Mutations in a nanobody against a bacterial thioredoxin domain-containing protein

The starting design is a 122-residue nanobody modelled against a thioredoxin domain-containing protein from the Bacteria candidate phyla. All structures and binding outcomes here are computed, and none is measured.

Target: MKIIKIGAKWCPGCIVMKPRWKEIEEKDTALKTVYYDFDENKKEIQEYVKKGSNLPVFIFIGEDGKELERLQGEVTAEILLGLIKKYKNK

Starting design: QVQLVESGGGLVQAGGSLRLSCAASGLISSINIMGWFRQAPGKEREFVAAITRGGSPFYADSVKGRFTISRDNSKNTQYLQMNSLKPEDTAVYYCAASKEYGLSDAETYHYWGQGTQVTVSS

The predicted pose of the binder on its target:
Amino acid sequence: MKIIKIGAKWCPGCIVMKPRWKEIEEKDTALKTVYYDFDENKKEIQEYVKKGSNLPVFIFIGEDGKELERLQGEVTAEILLGLIKKYKNK
Amino acid sequence: QVQLVESGGGLVQAGGSLRLSCAASGLISSINIMGWFRQAPGKEREFVAAITRGGSPFYADSVKGRFTISRDNSKNTQYLQMNSLKPEDTAVYYCAASKEYGLSDAETYHYWGQGTQVTVSS
């Protein structure tokens, strides 16, 4: 399982989520995450989000490359940790 | 903007089962999480269960293994299957919906149903 994180420097929810993800990732160093900036990484994000999408976006991708679940907006650590546990070996 | 209508409450003997339903209507495309809270007389409202738009369930420890939350996207309806009911499950059960991912914090939920009474007799 891999997590795609999509944000932007101007996005208030993205600012809130940055320290939340930092804490999660520091406690789970095996977690595979990738960050794309909505404005600077347009090629990389075009398969995941459309123009006008609300940020941030977090996408759980299975080992087969299929989308398992996506979240849009601010998300509590409780929900993120629960989904990480659910999808860990998917 | 979002209306929630609960059904399925009632009186049941301990060890029995009930299934609650919550139908959502209105501007439901903005809803990221739906859930259930309950409140017994003289107590604070407490989290029971929630389900994300993607279908991922979350449960309070007191109901894990006994309650199952699910959703039917074609009907915009969520369900709470309550098995192995105990007298301490007696409460008014409220359907709730949120545009946020707050989960167990009732203050993060934007829309509430009127509640349905569940009474479990010993």
């Amino acid at each position: 399982m891999k997590i795609i994180k999509i944000g932007a420097k101007w996005c208030p929810g993205c600012i809130v989520m940055k320290p939340r993800w930092k804490e999660i990732e520091e406690k789970d160093t095996a977690l595979k995450t990738v960050y794309y900036d909505f404005d600077e990484n347009k090629k990389e994000i075009q398969e995941y989000v459309k123009k006008g999408s609300n940020l941030p976006v977090f996408i759980f991708i299975g080992e087969d490359g299929k989308e398992l679940e996506r979240l849009q907006g601010e998300v509590t650590a409780e929900i993120l940790l629960g989904l990480i546990k659910k999808y860990k070996n998917k | 903007q979002v209306q929630l209508v609960e059904s399925g409450g009632g009186l049941v003997q301990a060890g029995g089962s009930l299934r609650l339903s919550c139908a959502a209507s209105g501007l439901i495309s903005s809803i990221n999480i739906m859930g259930w809270f309950r409140q017994a007389p003289g107590k604070e409202r407490e989290f029971v269960a929630a389900i994300t738009r993607g279908g991922s369930p979350f449960y309070a420890d007191s109901v894990k293994g006994r309650f199952t939350i699910s959703r039917d996207n074609s009907k915009n309806t969520q369900y709470l299957q309550m098995n192995s009911l105990k007298p301490e499950d007696t409460a008014v059960y409220y359907c709730a919906a949120s545009k946020e991912y707050g989960l167990s914090d009732a203050e993060t939920y934007h829309y509430w149903g009127q509640g349905t009474q569940v009474t479990v007799s010993s």

Residues are numbered sequentially along each chain, without an antibody scheme. In CDR1, N32 hydrogen-bonds to the backbone of target Q72. In CDR2, T52 hydrogen-bonds to target E69 and S56 to target E69, K86 and Y87, while F58 rests on the target helix at I79, G82 and L83. In CDR3, Y101 lies against target L71, V75 and I79 and bonds through its backbone to target T76, and L103 covers target E78 and I79. Each mutant is made from, and compared with, the current lead, initially this design.

(1) Y101F, in CDR3, is a poorer predicted binder. The tyrosine sits against target L71, V75 and I79, whereas the phenylalanine mutant cannot be placed reliably. Only the hydroxyl is removed, so it appears to matter, although no identified contact explains why.

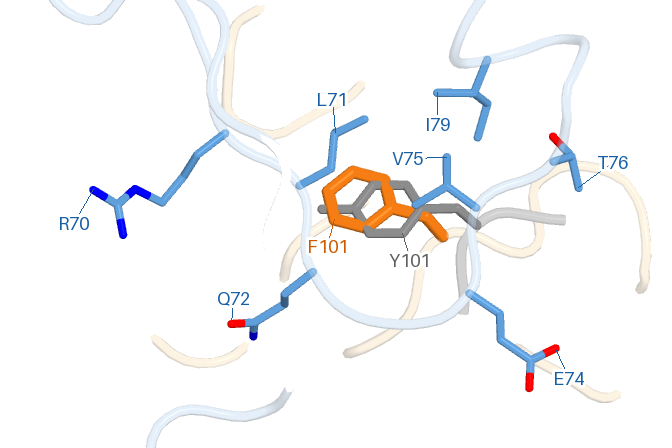
Y101F near target L71, V75, T76 and I79, with the old side chain gray, the new one orange and target residues blue. Dashes in these pictures mark polar contacts in a single prediction; some don't hold up in repeat predictions, and the text doesn't count them.

(2) G102D, also in CDR3, is expected to be a stronger binder. Glycine only grazes target T76 and I79, while aspartate settles against T76. The added side chain may fill a gap beside this polar residue or restrain the loop. This mutant becomes the current lead.

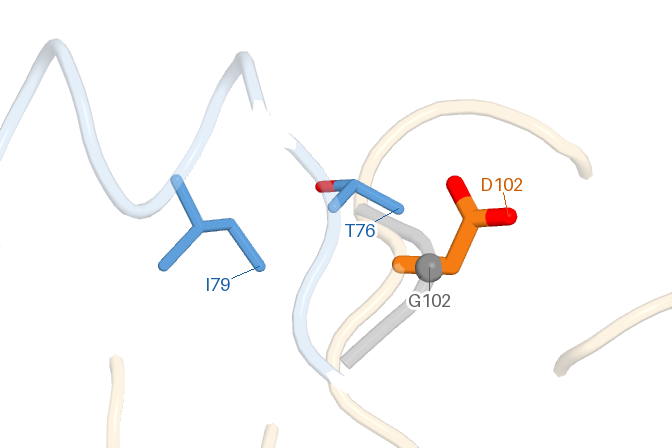
G102D beside target T76 and I79.

(3) L103A gives a much poorer predicted binder. Leucine covers target E78 and I79 on the helix, and alanine scarcely reaches either. With the rest of CDR3 as it stands, the lost nonpolar surface apparently goes uncompensated.

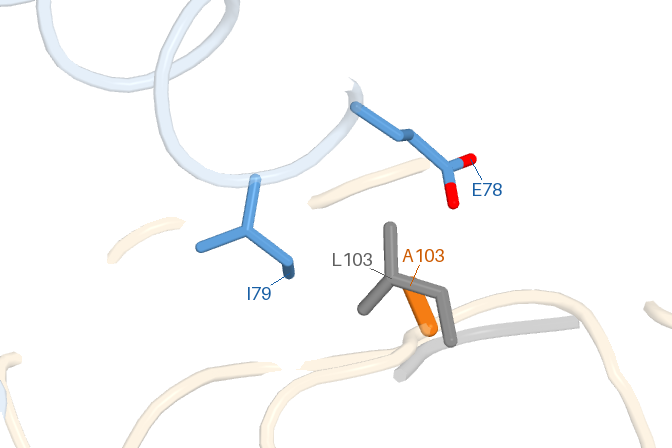
L103A beside target E78 and I79.

(4) With N32K in CDR1, predicted binding is essentially unchanged. In the current lead, N32 only brushes target Q72, and the longer lysine hydrogen-bonds to that residue's backbone. The bond seems to add little, and N32 stays.

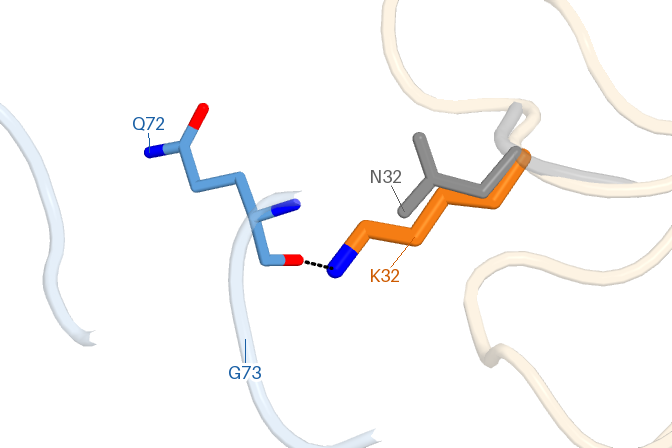
N32K near target Q72 and G73.

(5) S56R/Y101E/D102E is expected to be a far weaker binder, and no dependable complex emerges. Arginine replaces the small serine bonded to target E69, K86 and Y87, glutamate brings charge to where Y101 meets hydrophobic residues, and the acid beside target T76 grows longer. Crowding and buried charge are plausible causes, but the effects cannot be separated.

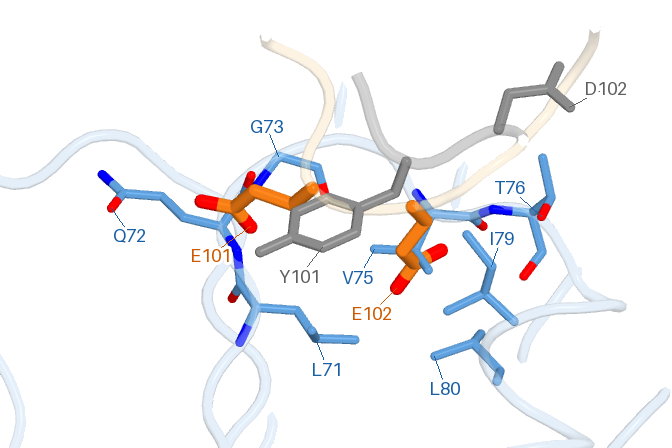
Y101E and D102E laid onto the earlier pose, near target L71, V75, T76 and I79.

(6) F58Q/Y101V/D102Y is a much poorer predicted binder, with an uncertain pose. It removes the rings lying on the target helix and on target L71 and V75, and introduces another beside target T76. Lost aromatic packing may be responsible, though no single mutation can be blamed.

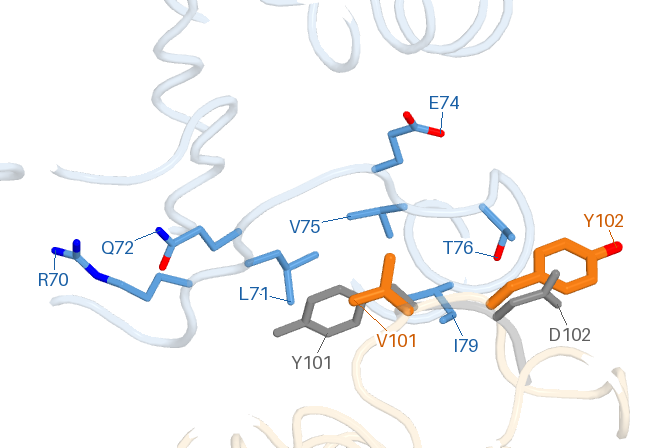
Y101V and D102Y laid onto the earlier pose, near target L71, V75, T76 and I79.

(7) Y101V alone is expected to be a much weaker binder, again without a trustworthy pose. Valine is hydrophobic but probably too short to span target L71, V75 and I79 as tyrosine does. This mutation could by itself account for the preceding result.

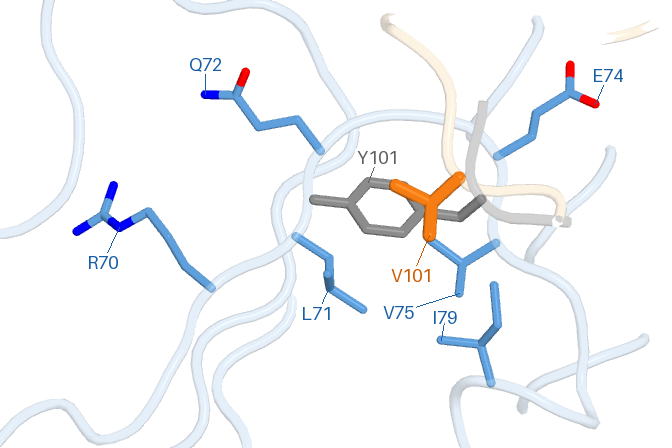
Y101V near target L71, V75 and I79.

(8) F58I, in CDR2, yields a far poorer predicted binder that cannot be positioned with confidence. Phenylalanine lies over target I79, G82 and L83. Glycine leaves a flat spot on a helix, which plausibly suits a ring better than a branched side chain.

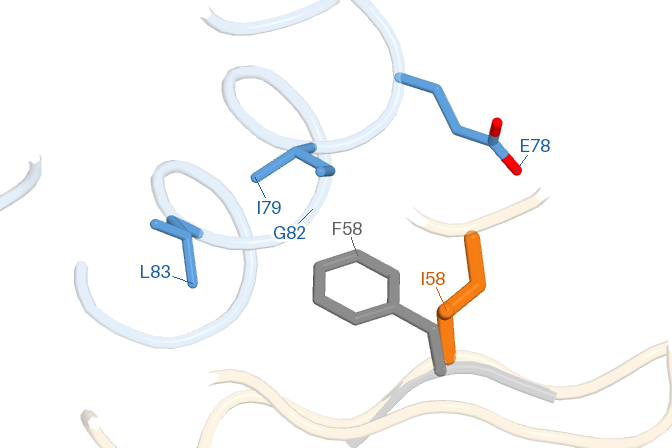
F58I laid onto the earlier pose, near target I79, G82 and L83.

(9) L103Q is expected to be a far weaker binder, and its placement is unresolved. Glutamine offers a polar amide where leucine meets target E78 and I79, likely a poor match for the hydrophobic I79.

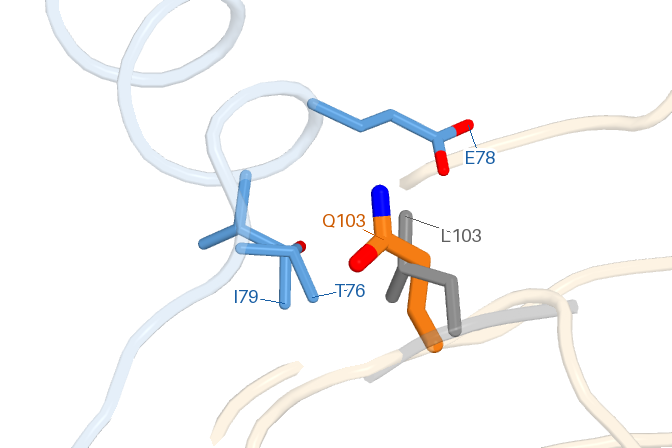
L103Q laid onto the earlier pose, near target T76, E78 and I79.

(10) S98N, in CDR3, is a better predicted binder. Neither serine nor asparagine makes lasting contact with the target, so the contacts do not explain the gain, which may come from loop shape. The current lead now carries S98N/G102D.

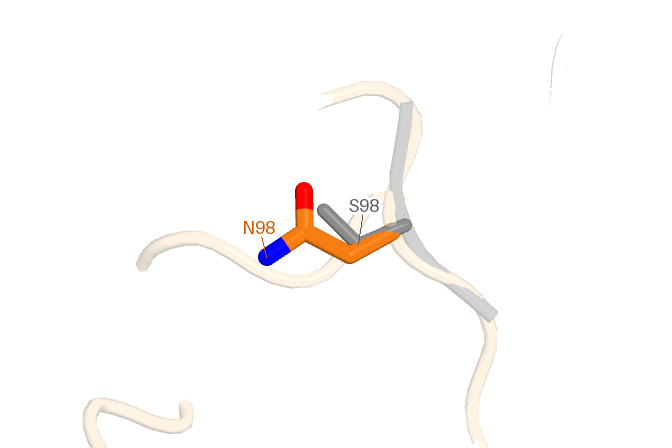
S98N, with no target residue close enough to be drawn.

(11) N32S/I33G/L103A is expected to be a much weaker binder and finds no convincing pose. In CDR1, N32 and I33 lightly touch target Q72 and I79, respectively, while L103 lies on target E78 and I79. Trimming these side chains may leave I79 poorly covered, but their individual shares are unknown.

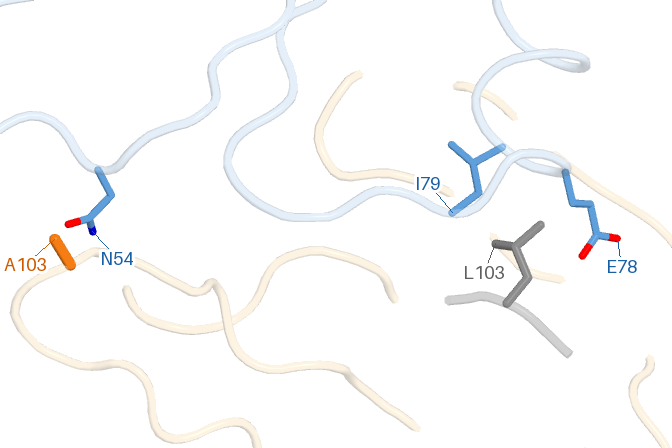
L103A laid onto the earlier pose, near target E78 and I79.

(12) E100N/L103A/D105S, all in CDR3, is a better predicted binder. Positions 100 and 105 make no persistent target contact before or after. A103 keeps contact with target I79 but gives up E78, binder I33 now presses on I79, and binder S104 gains a hydrogen bond to E78. Binder D102 also comes close to E78, a potentially repulsive pairing. Removing acidic residues may help the loop settle by this acidic part of the target. No mutation can be credited alone, but the contrast with mutant 3 suggests that alanine's effect depends on the surrounding loop. This becomes the current lead.

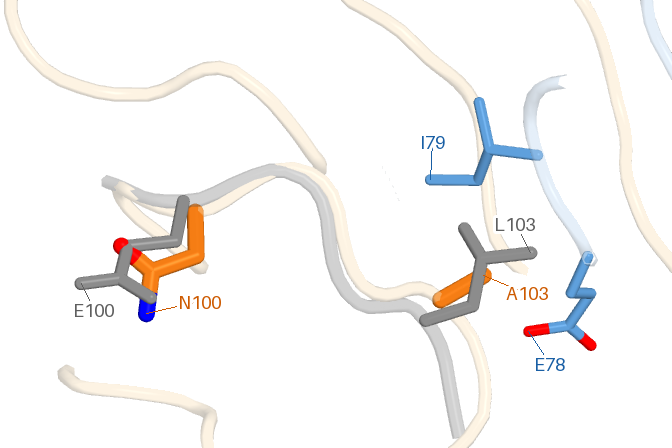
L103A and E100N, shown with target E78 and I79.

(13) Y101S is a far poorer predicted binder, with no reliable binding mode. Serine retains a hydroxyl but presumably lacks the reach and nonpolar surface to cover target L71, V75 and I79.

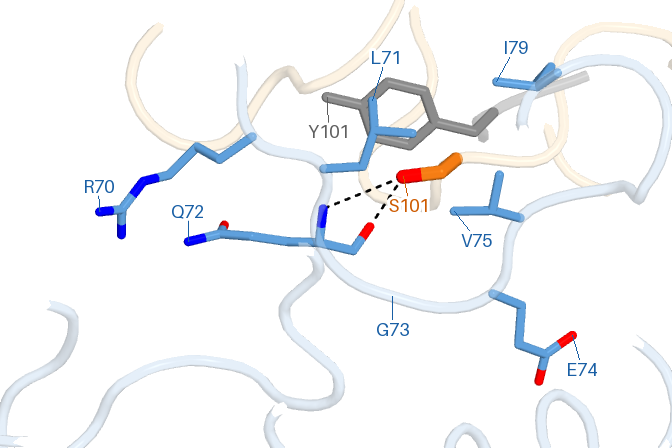
Y101S near target L71, V75 and I79.

(14) F58V is expected to be a much weaker binder, and its pose is indeterminate. In the current lead, F58 rests on target I79 and G82. As with isoleucine, a branched aliphatic group seems unable to replace the flat ring.

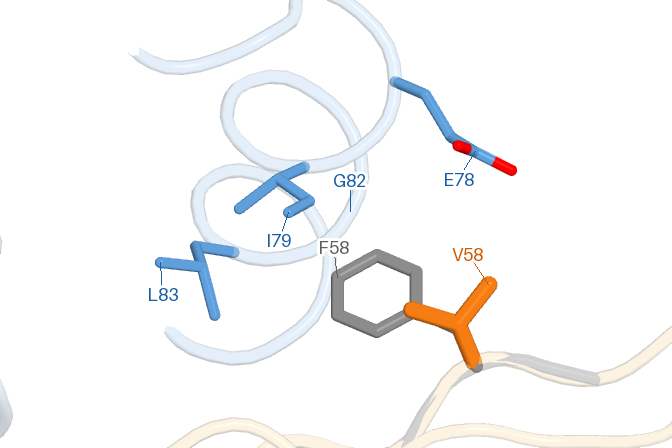
F58V laid onto the earlier pose, near target I79, G82 and L83.

(15) Y101M produces a much poorer predicted binder. Methionine still lies against target L71, V75 and I79 and keeps the backbone-to-backbone hydrogen bond with target T76, though a further bond from its backbone to T76 disappears. Touching the same residues appears insufficient, and tyrosine's rigid ring and hydroxyl may both contribute.

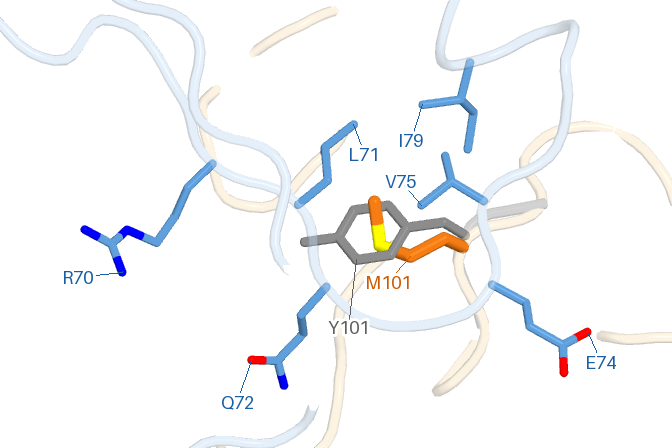
Y101M near target L71, V75 and I79.

(16) G55Y/S56R/A103H is expected to be a far weaker binder and has no well-defined complex. In CDR2, G55 skims target E69 and K86, and S56 bonds to both and to target Y87. In CDR3, A103 sits on target I79. Each small residue becomes bulky, so crowding is a reasonable guess, without isolating any one site.

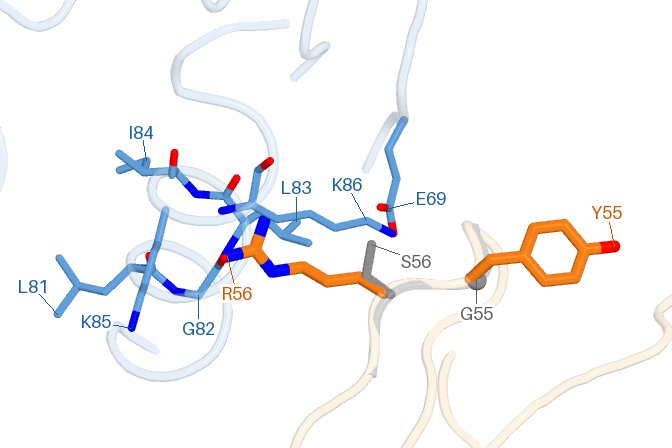
S56R and G55Y laid onto the earlier pose, near target E69, L83 and K86.

(17) S56A is a much poorer predicted binder. The hydrogen bonds to target E69, K86 and Y87 vanish, and alanine makes only glancing contact with target E69, L83 and K86. The backbone of binder G55 gains a bond to K86, but binder I33, Y101 and A103 all lose their packing on target I79. The serine hydroxyl thus seems to hold the wider interface in position.

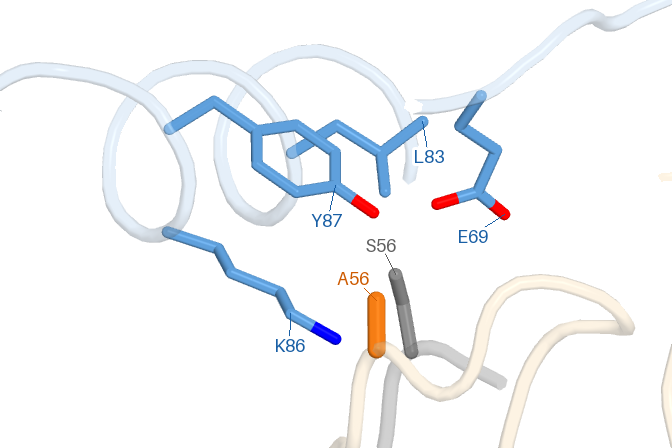
S56A among target E69, L83, K86 and Y87.

(18) S56T is expected to be a weaker binder, though the loss is smaller than with alanine. Threonine keeps the bond to target E69 and leans on target L83 and K86, but no longer hydrogen-bonds to K86 or Y87. Binder G55 gains a backbone bond to K86 and F58 reaches target E78, while I33 and A103 slip off target I79. The extra methyl probably displaces the hydroxyl.

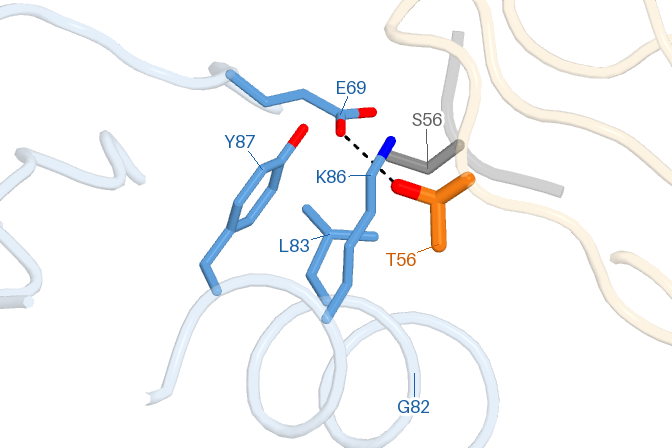
S56T among target E69, L83, K86 and Y87.

The best design overall is mutant 12, which carries S98N/E100N/G102D/L103A/D105S. It is a far better predicted binder than the starting design, and its interface is modelled with confidence.

Final design: QVQLVESGGGLVQAGGSLRLSCAASGLISSINIMGWFRQAPGKEREFVAAITRGGSPFYADSVKGRFTISRDNSKNTQYLQMNSLKPEDTAVYYCAANKNYDASSAETYHYWGQGTQVTVSS

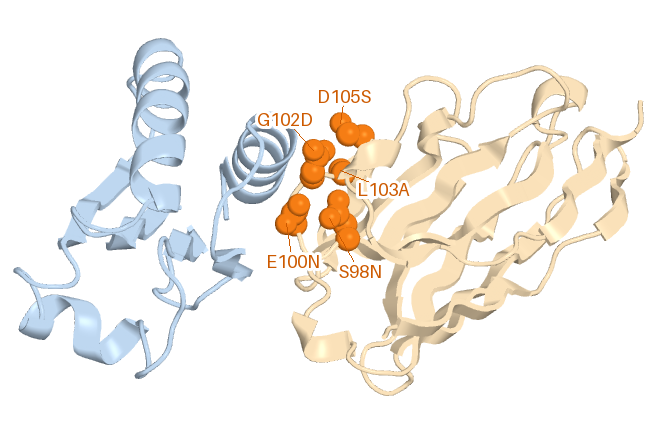
The final complex, with the target pale blue, the binder pale orange and side chains that differ from the start as orange spheres.

The predictions favor a binder that surrounds target I79 with nonpolar groups and secures the nearby polar residues. Position 101 calls for tyrosine, lying on target L71, V75 and I79 with its backbone bonded to T76. Position 58 calls for phenylalanine over target I79 and G82. Position 56 is best as serine, bonding to target E69, K86 and Y87, with binder T52 also engaging E69. Every replacement tried at 56, 58 or 101, even a conservative one, gives poorer predicted binding.

The rest of CDR3 offers more room. Aspartate is preferred to glycine at 102, beside target T76, and asparagine to serine at 98. Position 103 favors a nonpolar side chain on target I79: leucine in the original loop, or alanine in the loop carrying N98, N100 and S105, where binder I33 also covers I79 and S104 bonds to target E78. The models argue against losing the rings at 58 and 101, removing or crowding the hydroxyl at 56, placing glutamine at 103, or shortening L103 in isolation.